# Reading a nanobody interface on a bacterial four-helix bundle

A glutamate sits in a short loop between two helices, its negatively charged side chain able to accept hydrogen bonds. Around it lies a mix of greasy and charged residues. This patch belongs to our target, a bacterial four-helix bundle protein, and the binder is a 114-residue nanobody.

Target sequence: MGERINSYKELRVYQNAMETAMKIFEVTKTFPPEEKYSMVDQMRRSSRSVCANLAEAWRKRRYKAAFVAKLSDAESEACETQVWIEFALRCAYLEKALAGELDQCYDKIIGQLVTMIGDAEKWLIK

Starting nanobody: QVQLVETGGGLVQPGGSLRLSCTASGFTFSEKQMTWYRQAPGKQRELVAVIWSDGSKANYTDSVRGRFTISRDNTKNMVYLQMNSLKPEDTAVYYCNVLFSSSWGQGTQVTVSS

Modelled complex:
């Protein structure tokens, strides 16, 4: 048994993505009602998709190209969430310090994904 | 260490009012957004209101908007919840917290019943 972890749930990047997505869920409860089916929906979708794409990538480790493609999808969703955070800041739904904190959380997640993509060979199975 | 003490709950008739208070310590109060949550029996804790660190803006869930007012006093490290036009569905234990904290006080019981 050469692997230190046996589930995507044990990945630090997954734990960070899940924690940050839950922060997005909580903070968007305070956004105006007119955003419920627009910005709130989009922010929750993209933040949750980072987690979902990580889980999919984990199950695609038999093929390097498929693994990297799903990690790249996760990276894209993290970046999309940063765009929604910028809109929320500019619309005055988020205090500046809080928007900066959430943005930095996604910068860290993106950095972890980039490293994992660069090290893709070591994650492959079979 | 974050410490939160909620007071001001009680039994009130429908249409009545209560004012909750929360004393906070263990963090730089004036730099943090403060929240009120509530938890009814058998239900999950839900967000009620949030107030920005300087008190300049507040937001509310739909079910309390227009009836509840959150406020803060940064000189006393206190946050308040003024609850007007109370309904039986407002019956819950009310908790204050700093945004994203996992530390909770004991809360204060609000019961709206005739």

Numbering runs sequentially along each chain, without a special antibody scheme. All structures and outcomes here come from computation, and no affinity has been measured.

At the start, the nanobody's Gln33, in CDR1, and Ser53, in CDR2, hydrogen-bond to that glutamate, target Glu95. Trp52 and Lys57 of CDR2 meet the same loop. Val50 and Asn59, also in CDR2, rest on target Thr30, while Phe100 in CDR3 touches the target's helices.

Each candidate mutates the parent, meaning the best design so far, and is compared with it. Mutations always refer to the nanobody.

## 1. What does Trp52Tyr/Lys57Gly do to CDR2?

Result: The candidate comes out far behind in the prediction. In the parent, Trp52 lies against target Ala92, Leu94 and Glu95, and Lys57 hydrogen-bonds to the Ala92 backbone. Tyrosine offers a smaller ring, and glycine has no side chain to make that bond. The complex cannot be placed with confidence, so either loss could be responsible.

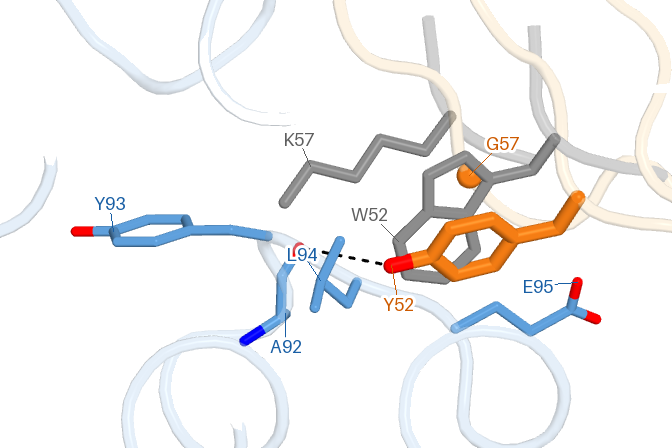
Trp52Tyr/Lys57Gly beside target Ala92 to Glu95, with old side chains in gray, new ones in orange and target residues in blue. Throughout, dashed lines are the polar contacts of just the one model drawn; the text follows the consensus of the predictions, so the two can differ.

## 2. How does Trp52Asp/Phe100Tyr fare?

Result: It is predicted to bind far more weakly, and no reliable pose emerges. Aspartate swaps a broad ring for a negative charge near target Glu95, a plausible source of repulsion. Tyrosine adds a hydroxyl where Phe100 meets target Lys23 and Leu98. Their effects cannot be separated here.

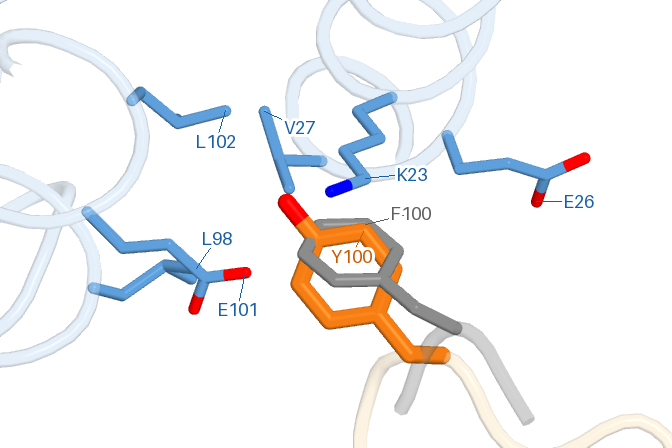
Phe100Tyr near target Lys23, Glu26, Val27 and Leu98.

## 3. What about Ser53Asn/Phe100Ile?

Result: This pair is predicted to be severely damaging. Ser53 bonds to target Glu95 through both backbone and side chain, an arrangement the longer asparagine may not reproduce. Isoleucine also removes the ring at 100. With the binding pose uncertain, any explanation is tentative.

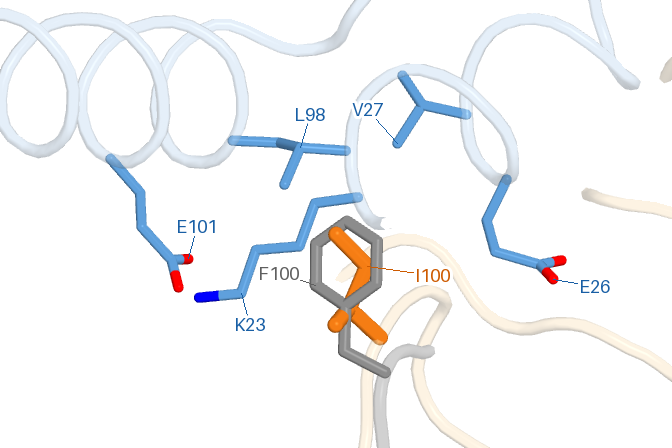
Phe100Ile near target Lys23, Val27 and Leu98.

## 4. Where does Val50Tyr/Phe100Leu lead?

Result: The pair is predicted to be tolerated, about level with the parent, which stays. Tyr50 keeps valine's packing on target Thr30 and adds a hydrogen bond to its backbone, while Asn59 loses its packing there. Leu100 retains target Lys23 but trades Leu98 for Glu26, and nanobody Leu99 picks up target Val27. Gains and losses may simply cancel.

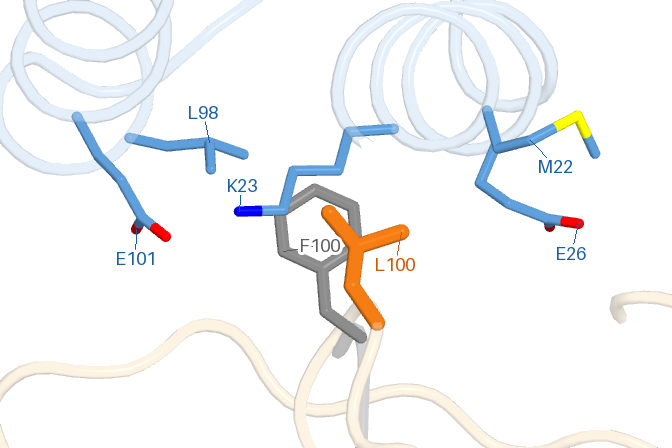
Phe100Leu near target Lys23, Glu26 and Leu98.

## 5. What happens with Asn59Asp/Phe100Ile?

Result: The mutations are predicted to weaken binding. Asn59 packs against target Thr30 and hydrogen-bonds to its backbone, whereas Asp59, lacking the amide donor, only grazes it. Ile100 keeps target Lys23 and Leu98, and Leu99 gains target Val27. That makes aspartate the likelier culprit, though it is not tested alone.

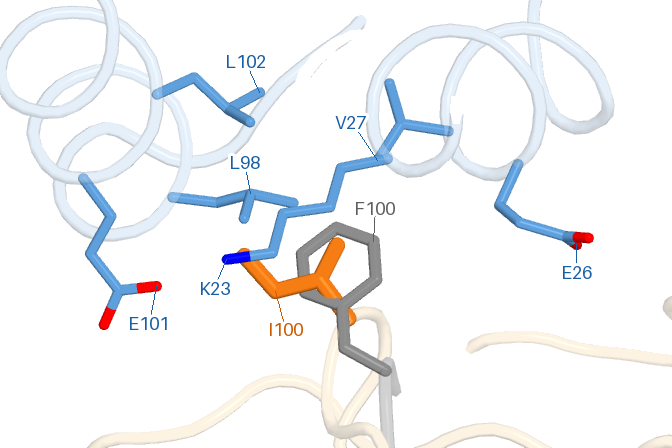
Phe100Ile among target Lys23, Glu26, Leu98 and Glu101.

## 6. What does Val50Asn change?

Result: Val50Asn comes out ahead in the prediction and becomes the parent. Asn50 sits against target Thr30, as valine does. Elsewhere, Phe100 gains target Val27, and framework Leu47 loses target Lys29. A small polar side chain may suit the threonine's partly polar surface, but no new hydrogen bond appears at 50, and the contacts do not fully explain the gain.

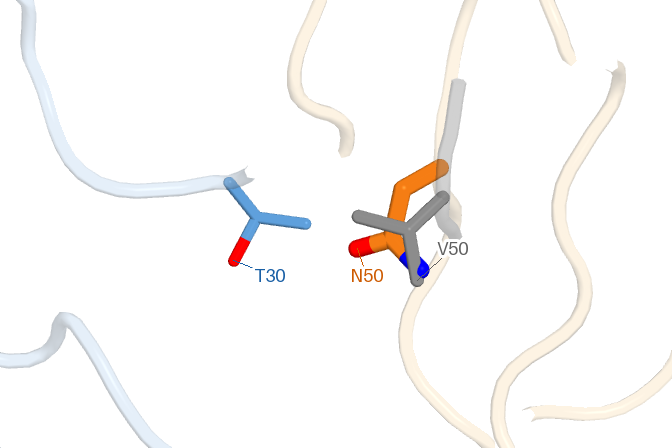
Val50Asn next to target Thr30.

## 7. What does Phe100Tyr do by itself?

Result: Binding is predicted to weaken. In the new parent, Phe100 packs against target Lys23, Glu26, Val27 and Leu98. Tyr100 keeps Lys23 and Leu98 and reaches Glu101, but leaves Glu26 and Val27. The hydroxyl probably shifts the ring within a patch that suits a nonpolar side chain.

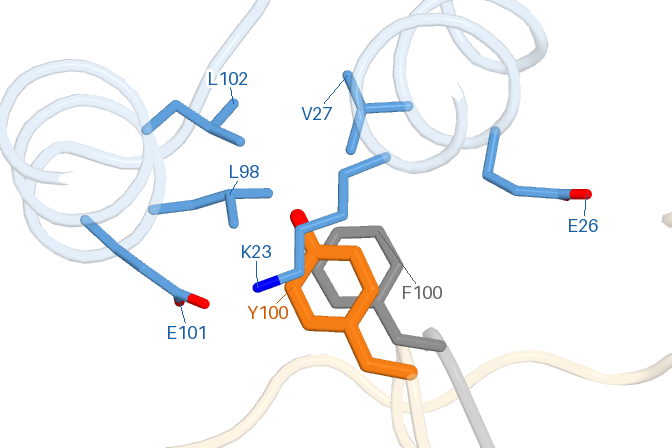
Phe100Tyr near target Lys23, Glu26, Val27, Leu98 and Glu101.

## 8. How does the target receive Trp52Lys/Ser53Arg?

Result: The candidate falls far behind in the prediction, without a dependable pose. Positive charges near target Glu95 sound attractive, but these replace both the ring lying on the loop and the serine bonded to the glutamate. Long, flexible side chains may be poor substitutes for that close fit.

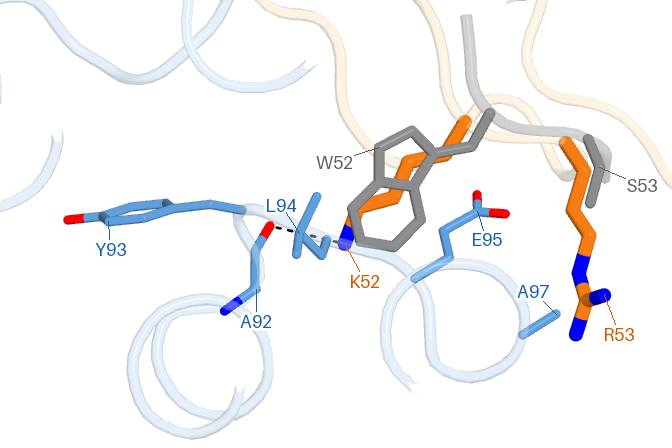
Trp52Lys/Ser53Arg beside target Ala92 to Glu95 and Ala97.

## 9. How does Trp52Tyr/Lys57Gly behave alongside Asn50?

Result: Again it is predicted to weaken binding sharply, and the pose is unresolved. Asn50 does not make up for shrinking the ring on the target loop and removing the lysine that bonds to target Ala92.

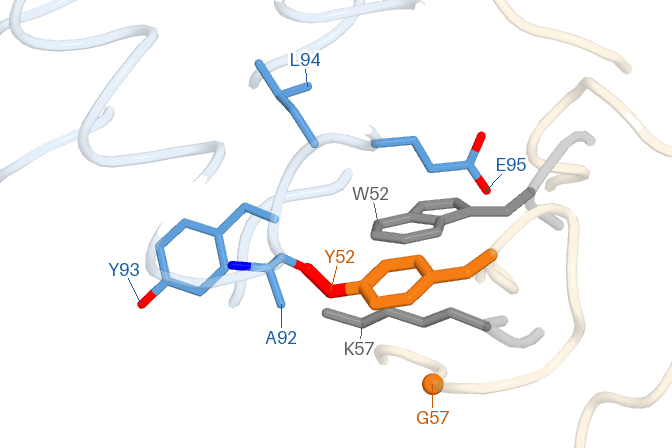
Trp52Tyr/Lys57Gly against target Ala92, Tyr93, Leu94 and Glu95.

## 10. What follows from Asn50Gln/Lys57Asp?

Result: The prediction puts it far behind, with no trustworthy pose. Glutamine lengthens the side chain against target Thr30. Aspartate reverses the charge at 57 and cannot donate lysine's hydrogen bond to the backbone of target Ala92. Either change could matter.

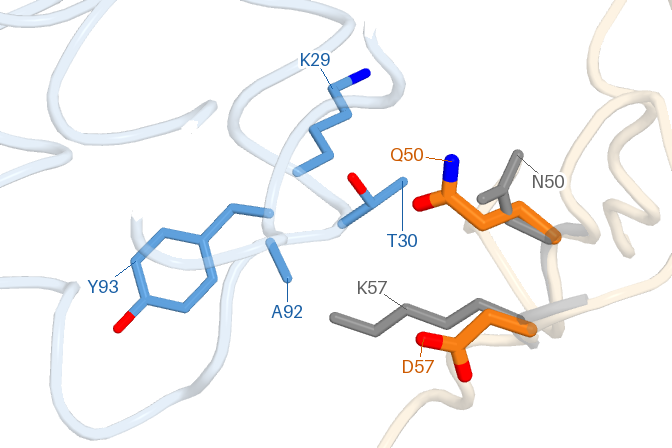
Asn50Gln/Lys57Asp, laid onto the parent's pose, near target Lys29, Thr30, Ala92 and Tyr93.

## 11. What is the effect of Ser53Leu/Leu99Val?

Result: The pair is predicted to be highly damaging. Leu53 keeps the backbone hydrogen bond to target Glu95 but replaces the hydroxyl's bond with packing. In CDR3, Leu99 touches target Val27, while the shorter Val99 finds no lasting contact. Gln33 also stops packing on Glu95, and Phe100 leaves target Glu26, so both ends of the interface appear to loosen.

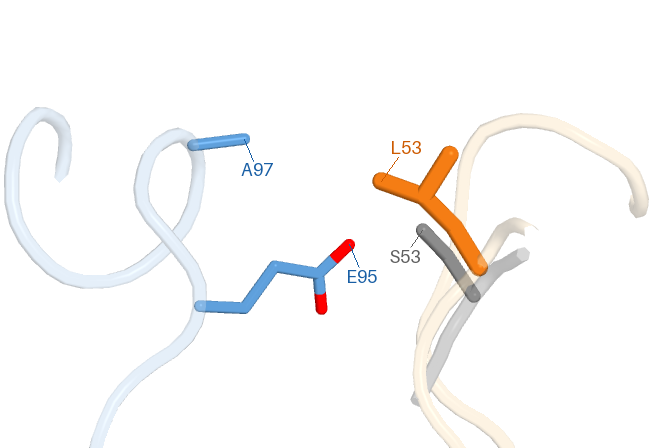
Ser53Leu beside target Glu95 and Ala97.

## 12. What does Ser53Lys bring?

Result: This mutation is predicted to weaken binding. Lys53 preserves the backbone bond to target Glu95, but its side chain merely rests against the glutamate, and serine's side-chain bond is gone. A well-placed hydroxyl seems to be worth more here than an opposite charge.

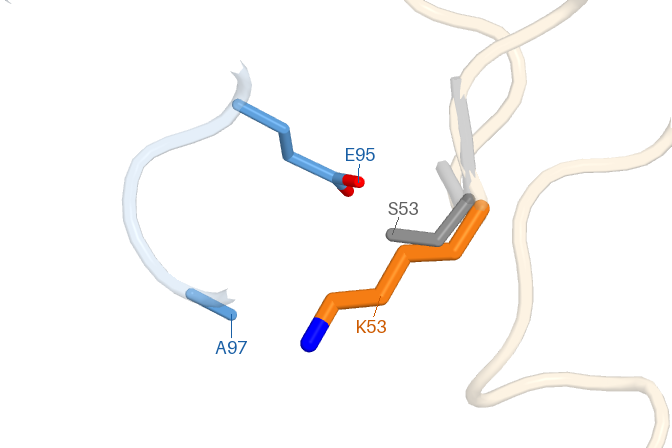
Ser53Lys beside target Glu95 and Ala97.

## 13. How does Asn59Pro/Phe100Met compare?

Result: It comes out behind in the prediction. Asn59 only brushes target Thr30 in this parent, and Pro59 packs against it. Met100 holds target Lys23, Val27 and Leu98 but loses Glu26. Proline's backbone constraint or methionine's flexibility could outweigh the added contact.

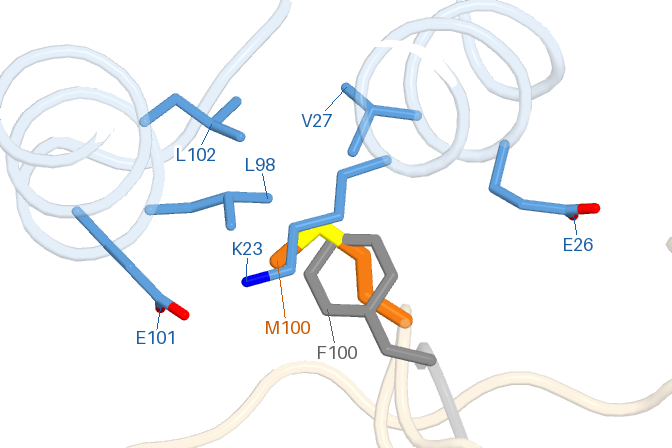
Phe100Met near target Lys23, Glu26, Val27 and Leu98.

## 14. What does Phe100Ile do alone?

Result: It is predicted to be tolerated, with essentially no change, so the parent stays. Ile100 keeps target Lys23 and Val27 and gives up Glu26 and Leu98, while Leu99 gains target Thr30. A ring is apparently not essential at 100. This also points toward Asn53 and Asp59 as the trouble in candidates 3 and 5, although those have a different parent.

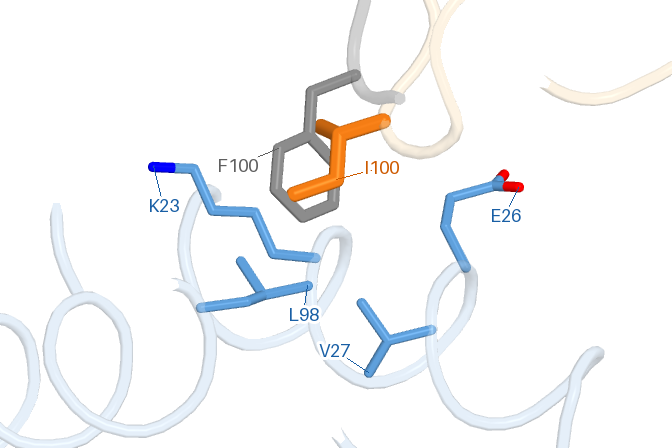
Phe100Ile near target Lys23, Glu26, Val27 and Leu98.

## 15. What comes of Asn59Lys/Leu99Asn?

Result: The candidate is predicted to bind more tightly and becomes the parent. Lys59 packs on target Thr30, which Asn59 only skims. Asn99 exchanges leucine's contact with target Val27 for a hydrogen bond to Glu101, a natural partner for an amide donor.

In the framework, Tyr37 now packs on and hydrogen-bonds to target Glu26, and Leu47 regains target Lys29. Phe100 loses target Lys23. The interface seems to settle differently, and neither mutation can take the credit alone.

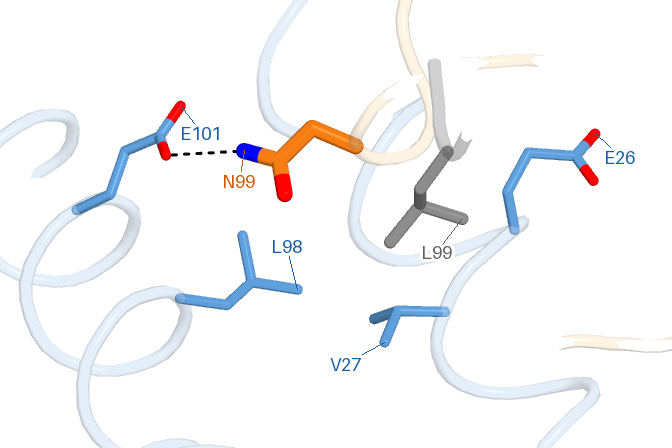
Leu99Asn near target Glu26, Val27, Leu98 and Glu101.

## 16. What does Trp52Leu/Asn99His do?

Result: It is predicted to bind much more weakly, and the pose becomes uncertain. Leucine is hydrophobic but offers less surface than Trp52, which now covers target Leu94 and Glu95. Histidine may not match the geometry of Asn99's bond to target Glu101. Both are plausible costs.

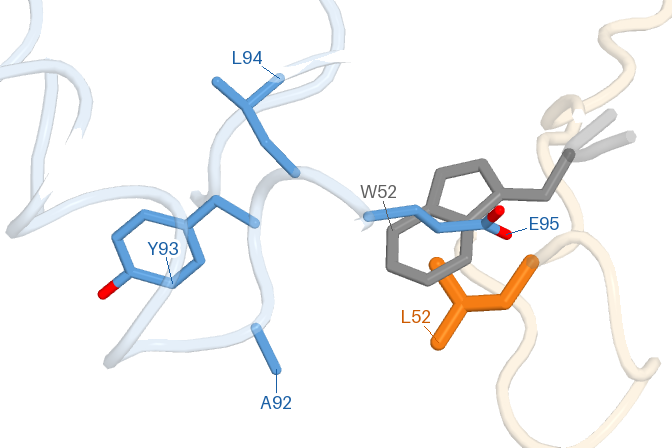
Trp52Leu beside target Ala92 to Glu95.

## 17. How does Asn50Phe/Phe100Leu play out?

Result: The pair lands far behind in the prediction. Phe50 still touches target Thr30, but Leu100 keeps only Val27 from phenylalanine's patch of target Glu26, Val27, Thr30 and Leu98. Gln33 loses its hydrogen bond to target Glu95, and Leu47 leaves target Lys29.

Bulk alone is an incomplete explanation, since Tyr50 with Leu100 is tolerated in candidate 4. Phenylalanine lacks the hydroxyl that can bond to Thr30, and the parent differs too.

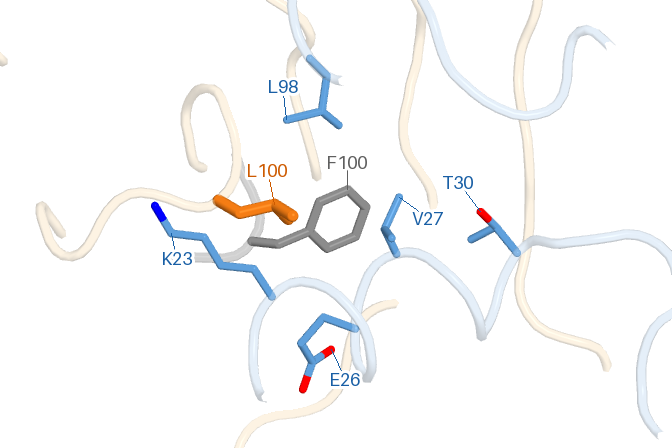
Phe100Leu near target Glu26, Val27, Thr30 and Leu98.

## 18. Where does Gln33His/Lys57Trp leave the interface?

Result: These mutations are predicted to weaken binding greatly, and no pose is reliable. Gln33 packs on and hydrogen-bonds to target Glu95, while Lys57 bonds to the backbone of target Ala92. Rigid rings may fail to reach the same partners, though their separate effects are unknown.

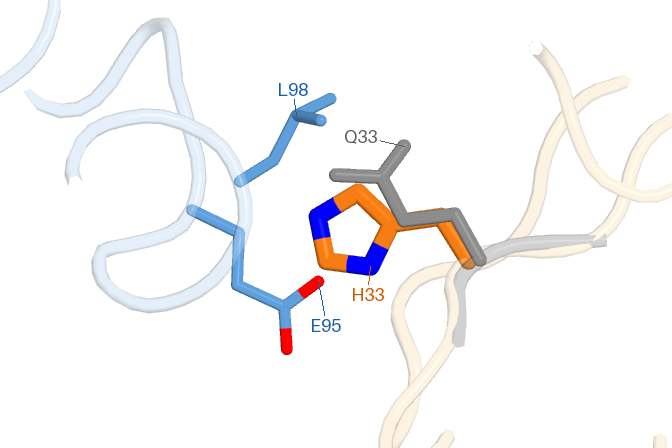
Gln33His, laid onto the parent's pose, near target Glu95 and Leu98.

## What this target wants

The best design is candidate 15, carrying Val50Asn/Asn59Lys/Leu99Asn. It comes out far ahead of the starting nanobody in the prediction, with a confidently modelled interface.

Final nanobody: QVQLVETGGGLVQPGGSLRLSCTASGFTFSEKQMTWYRQAPGKQRELVANIWSDGSKAKYTDSVRGRFTISRDNTKNMVYLQMNSLKPEDTAVYYCNVNFSSSWGQGTQVTVSS

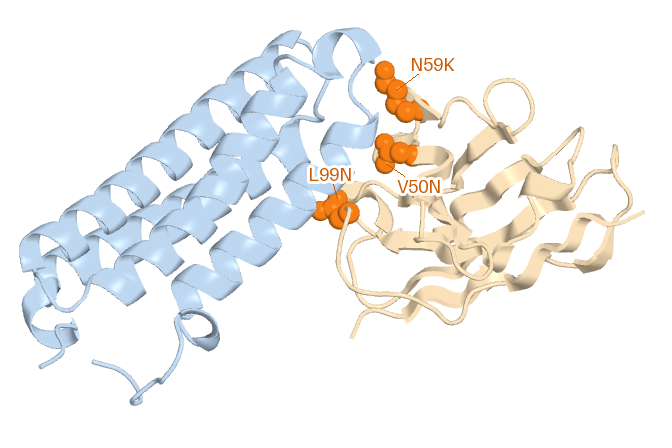
The final complex, with the target in pale blue, the nanobody in pale orange and side chains that differ from the start as orange spheres.

At the target loop, the predictions favor keeping the nanobody's original side chains: Gln33 and the small Ser53 as hydrogen-bond donors to Glu95, the broad Trp52 ring on Leu94 and Glu95, and Lys57 reaching the Ala92 backbone. Every candidate that alters one of them falls behind, though only position 53 is tested alone. Nanobody Asp54 sits near the like-charged Glu95, and its replacement is untested.

Against target Thr30, the predictions favor a small, polar asparagine at 50. They also favor Lys59 packing there together with Asn99 bonding to target Glu101. Position 100 suits a nonpolar side chain on the patch around target Val27 and Leu98, with phenylalanine retained and isoleucine about equal when tested alone. Framework Tyr37 and Leu47 complete the interface at target Glu26 and Lys29.

The clearest things to avoid are tyrosine at 100 and lysine at 53, with more tentative warnings against aspartate at 59 and any loss of Trp52 or Lys57. Near Glu95, the predictions favor well-placed hydrogen bonds over simply adding positive charge.